# Side chains at the interface of a nanobody and FixW

The starting design was a nanobody modelled against FixW, a nitrogen fixation protein from Rhizobium, where it lay across several helices and the loops between them.

Target sequence: MTSSLNLGSPAPSIKVQNWLRGEPLSHFQLGKIYIVEFFSTTCGYCGPELSDLAKLHEKFSDTGVEFIGIAASEKAATADDARARVDASITKSLPNTNIRMGFDHSGEMDEDWLKASLSFHVPKTFVVDGDGSIAFIGDLLMIEDVLPKVIDGSWRASAEAKNAEEERIAEGETYAAQIVS

Starting nanobody: EVQLVESGGGVVQPGGSLRLSCAASGFIDVFIEREWVRQAPGKGPEWVSSIKVTYLVELYADSVKGRFTISRDNSKNTLYLQMNSLRPEDTALYYCARGGEINFPLQPTMFPYSSQGTLVTVSS

Residues are numbered sequentially along each chain, not by an antibody scheme. The binder's long third loop set Ile102 against target Leu114, Phe120 and Val122. Binder Trp47, Lys52 and Leu59 gathered around target Tyr45, and Lys52 also formed a salt bridge with target Asp139. Nearer the end of the target chain, Gln178 and Glu171 met binder Phe27 and Phe31, respectively.

All structures and outcomes here were predicted by a model, and none was measured.

## 1. Y55H and N103D

The first mutant combined Y55H with N103D and came out far behind the start in the prediction. Binder Tyr55 had rested on target Asp139 and Met142, and binder Asn103 on target Phe120. The mutant could not be placed reliably, and neither swap could be singled out.

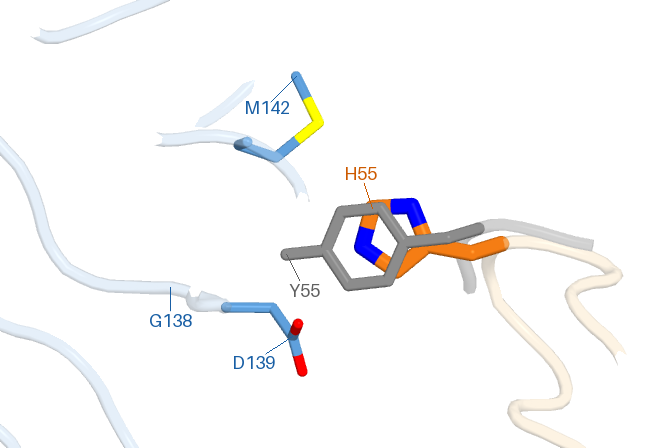
Y55H is overlaid on the earlier pose, with the old side chain gray, the new one orange, and target Gly138, Asp139 and Met142 blue. Throughout, dashed lines are the polar contacts of just the one model drawn; a bond that most other predictions lack is treated as absent in the text.

## 2. L59D

L59D scored far below the starting design. Binder Leu59 had leaned on target Tyr45, and with aspartate no dependable pose emerged. A charge was probably a poor substitute for a hydrophobic surface beside that ring.

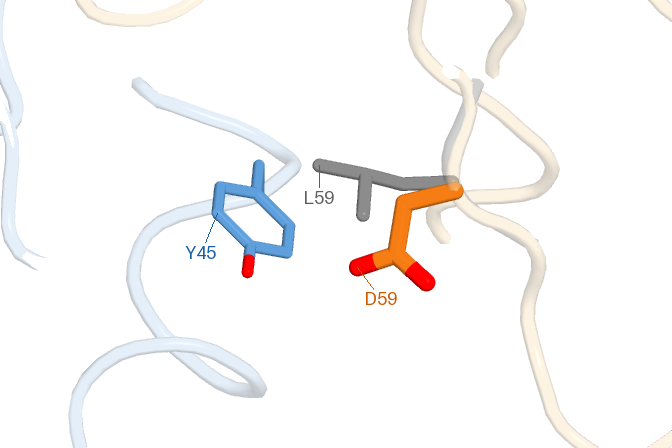
L59D is overlaid on the earlier pose beside target Tyr45.

## 3. S50M and F104D

Together, S50M and F104D gave a better predicted binder, which became the working design. Binder Ser50 had only grazed target Tyr45, whereas the longer, nonpolar methionine packed against it. Binder position 104 merely brushed target Lys75 both before and after. The new packing was a plausible benefit, but the credit belonged to the pair.

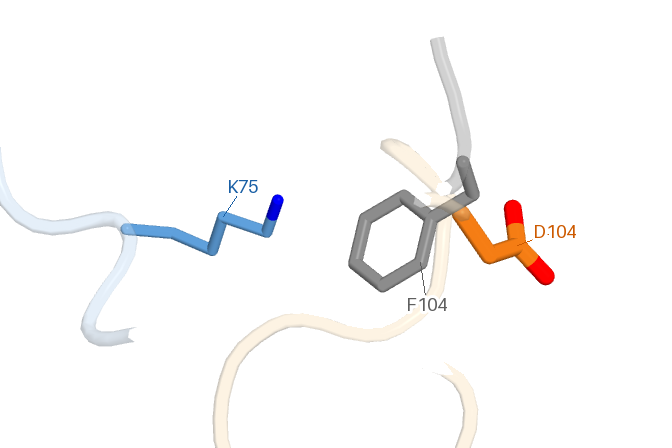
F104D is shown with target Lys75.

## 4. E101V

E101V came out ahead in the prediction and joined the working design. Binder Glu101 had touched target His121 and hydrogen-bonded to target Tyr175, while valine hardly reached either. However, Tyr175 gained a hydrogen bond from binder Arg98 and packing from binder Phe27. The smaller residue may have made room for these other partners.

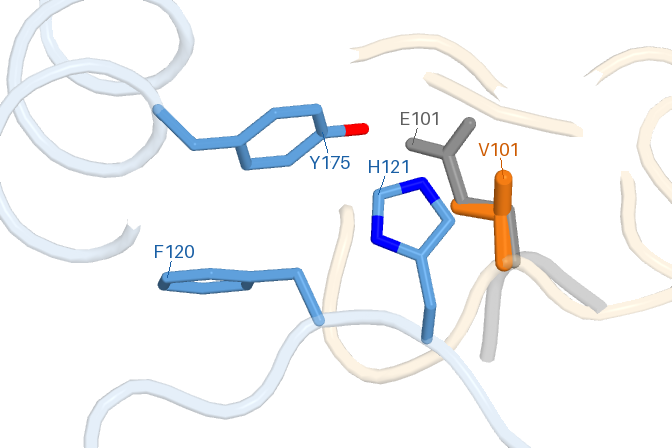
E101V appears with target Phe120, His121 and Tyr175.

## 5. R98Y and N103H

The pairing of R98Y and N103H was computed to be strongly unfavorable. In the working design, binder Arg98 bonded to target Tyr175, and binder Asn103 now bonded to target Asp110 while lying against Lys115 and Phe120. With no trustworthy pose for the mutant, either swap could have been responsible.

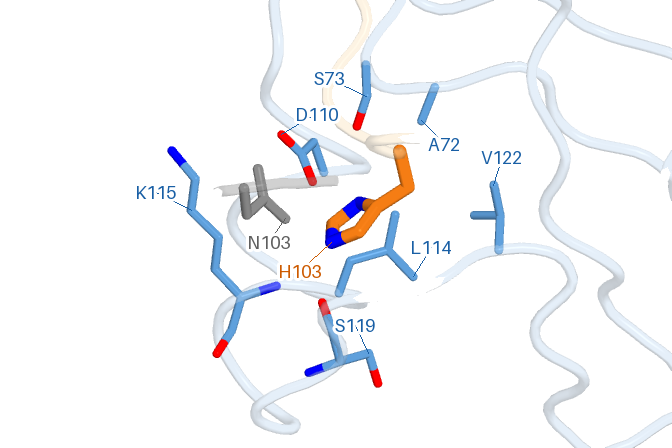
N103H is overlaid on the earlier pose near target Asp110, Leu114 and Lys115.

## 6. L59N

L59N made a poorer predicted binder than the working design. Asparagine still lay against target Tyr45, as leucine had, though the binder lost backbone hydrogen bonds to target Cys43 and Lys92. Both polar replacements had now fallen short, suggesting that the ring preferred a hydrophobic neighbor.

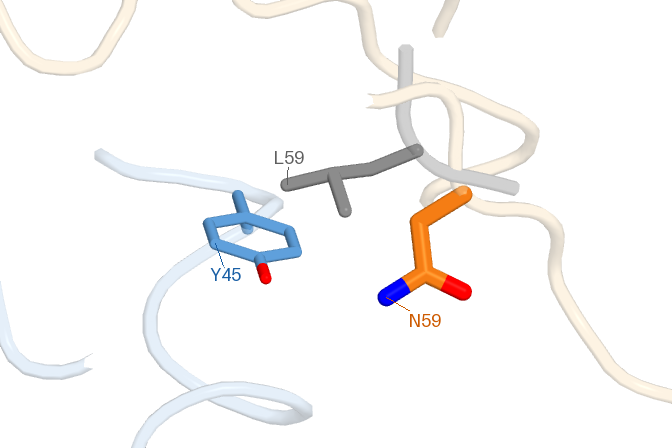
L59N is shown beside target Tyr45.

## 7. Y55K and N103H

With Y55K and N103H, the mutant scored far below the working design. Binder Lys55 kept tyrosine's contact with target Met142 but not with Asp139, and neighboring Thr54 lost its hydrogen bond to target Glu171. Binder His103 preserved the bond to target Asp110. The visible losses thus lay mostly near binder position 55, although that did not clear the histidine.

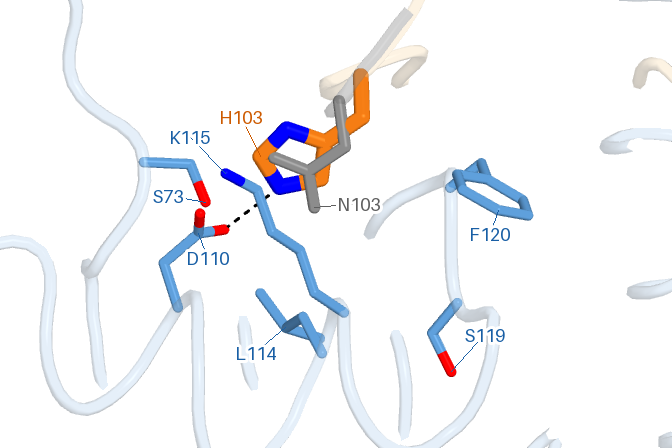
N103H appears among target Asp110, Lys115 and Phe120.

## 8. N103Q

N103Q came out behind in the prediction. Glutamine stayed against target Phe120 and made a backbone hydrogen bond there, but lost asparagine's contacts with target Asp110 and Lys115. Since both side chains end in an amide, the extra carbon probably spoiled the fit.

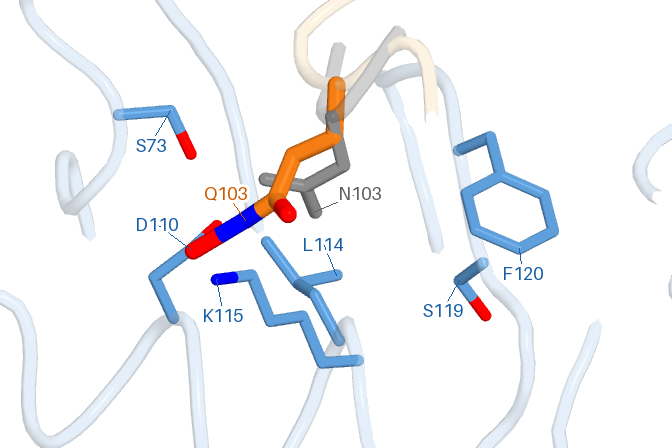
N103Q is shown with target Asp110, Lys115 and Phe120.

## 9. T109Y

The T109Y mutant scored about level with the working design and was not kept. Binder Thr109 had no lasting contact, whereas tyrosine reached target Lys75. Meanwhile, binder Phe27 left target Tyr175, so gains and losses may have cancelled.

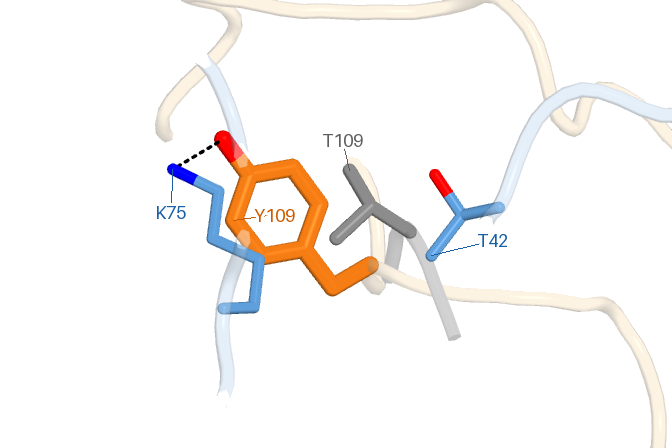
T109Y appears with target Thr42 and Lys75.

## 10. N103S

N103S was computed to be unfavorable. Serine only skimmed target Lys115, giving up asparagine's hydrogen bond to target Asp110 and its packing against Phe120. Where glutamine had seemed too long, serine seemed too short.

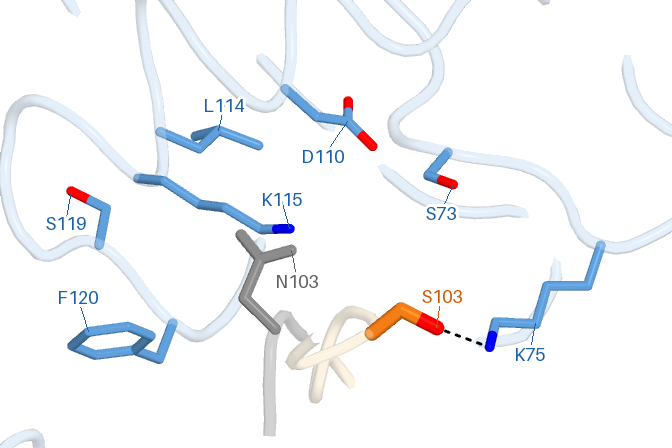
N103S is drawn among target Asp110, Lys115 and Phe120.

## 11. Y55K

On its own, Y55K yielded a poorer predicted binder. Tyrosine had covered target Asp139 and Met142, while lysine held no stable contact despite the acidic residues nearby. A broad ring apparently served better than a flexible positive charge. The setback was smaller than in mutant 7, suggesting that binder His103 had added to the cost there.

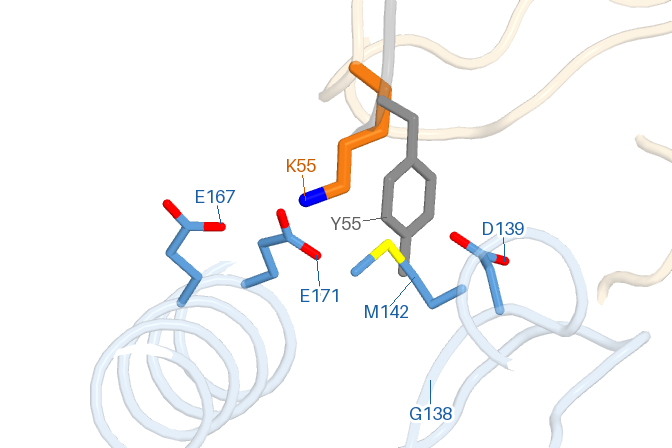
Y55K is shown with target Asp139, Met142, Glu167 and Glu171.

## 12. E35D

E35D scored below the working design. Binder Glu35 had hydrogen-bonded to the backbone of target Gly44 and Tyr45, but aspartate scarcely reached Tyr45. The charge was unchanged, so the likely problem was a side chain one carbon too short.

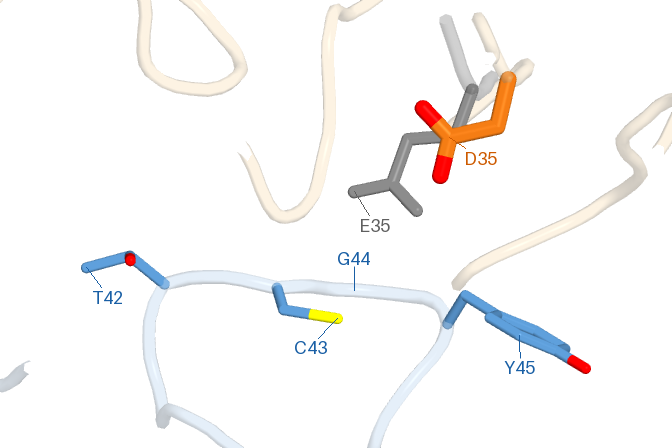
E35D appears beside target Thr42, Cys43, Gly44 and Tyr45.

## 13. N103G and F111Y

The mutant carrying N103G and F111Y came out behind in the prediction. Glycine, lacking a side chain, surrendered the contacts with target Asp110, Lys115 and Phe120. Binder Tyr111 settled against target Thr42, where phenylalanine had made no consistent contact. The result fitted the other swaps at binder position 103, though these two effects were not separated.

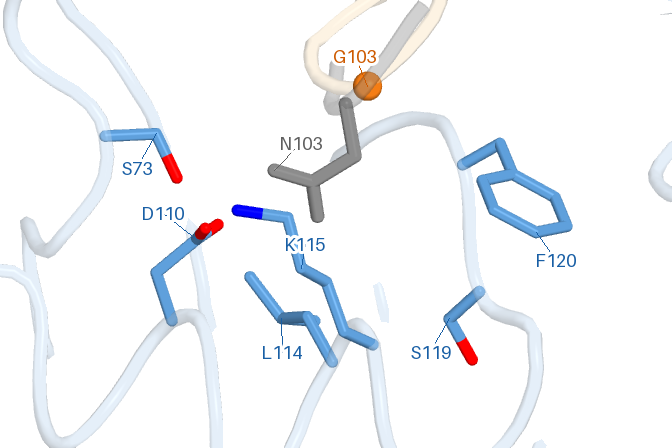
N103G is shown near target Asp110, Lys115 and Phe120.

## 14. I102Y and N103I

Combining I102Y with N103I produced a much poorer predicted binder. Binder Ile102 had nestled among target Ser73, Leu114 and the loop from Ser119 to Val122. Tyrosine may have been too bulky there, and the side chain of binder Ile103 could not bond to target Asp110. Without a credible pose, both explanations remained guesses.

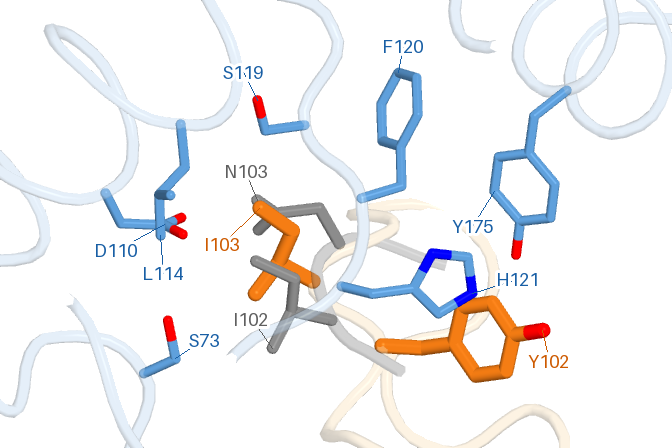
I102Y and N103I are overlaid on the earlier pose near target Ser73, Asp110, Leu114 and Phe120.

## 15. R98L

R98L was computed to be highly unfavorable. Leucine could not replace the hydrogen bond from binder Arg98 to target Tyr175, and the mutant's placement became uncertain. Along with mutant 5, this suggested a need for arginine's reach, its charge or both.

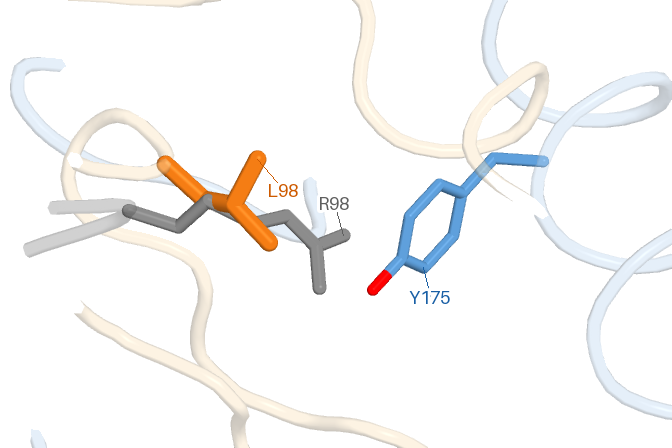
R98L is overlaid on the earlier pose beside target Tyr175.

## 16. D104N

D104N scored far below the working design. By this stage, binder Asp104 packed against target Tyr175 and hydrogen-bonded to it. Asparagine lay against target Ile179 instead, and Tyr175 also lost binder Phe27 and Arg98. Because the two side chains are similar in size, the charged carboxylate may have held this cluster together.

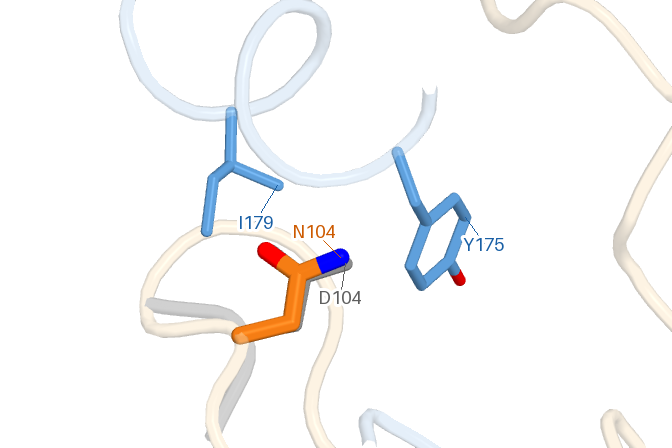
D104N appears with target Tyr175 and Ile179.

## The final design

The best design overall was mutant 4, carrying S50M, E101V and F104D. It came out far ahead of the start in the prediction, with a confidently modelled interface.

Final nanobody: EVQLVESGGGVVQPGGSLRLSCAASGFIDVFIEREWVRQAPGKGPEWVSMIKVTYLVELYADSVKGRFTISRDNSKNTLYLQMNSLRPEDTALYYCARGGVINDPLQPTMFPYSSQGTLVTVSS

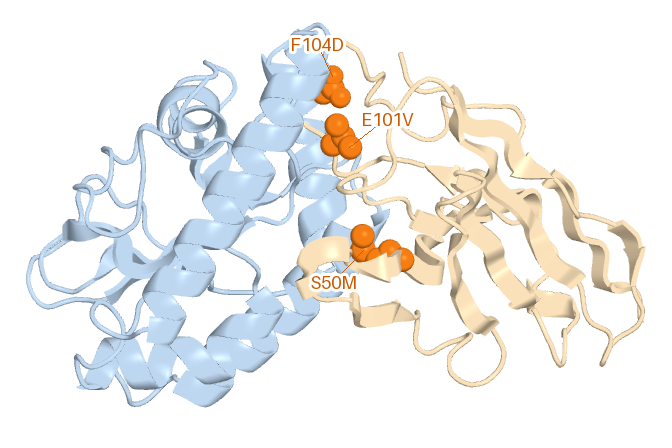
The whole final complex shows the target in pale blue, the binder in pale orange, and the side chains changed from the start as orange spheres.

## What FixW wanted from a binder

Around target Tyr45, the predictions favored hydrophobic side chains: binder Trp47, Met50 and Leu59, with Met50 introduced only as part of a pair. Binder Glu35 had the length to reach the adjacent target backbone. At target Asp139, binder Lys52 supplied a salt bridge, and aromatic Tyr55 was preferred to a second lysine.

Along the target loop containing Phe120, the favored design used backbone hydrogen bonds from binder Gly100 and Ile102, plus the latter's hydrophobic packing. Binder Asn103 reached target Asp110, and every mutant replacing it scored lower, even one that kept the bond. Target Tyr175 was best served by binder Phe27, Arg98 and Asp104, with valine rather than glutamate at binder position 101.

On the binder, the predictions argued against polar residues at 59, a shorter acid at 35, a longer or shorter side chain at 103, and removing the charged groups at 98 or 104. They favored a nonpolar surface around target Tyr45, supported by polar side chains of just the length and charge to meet their partners.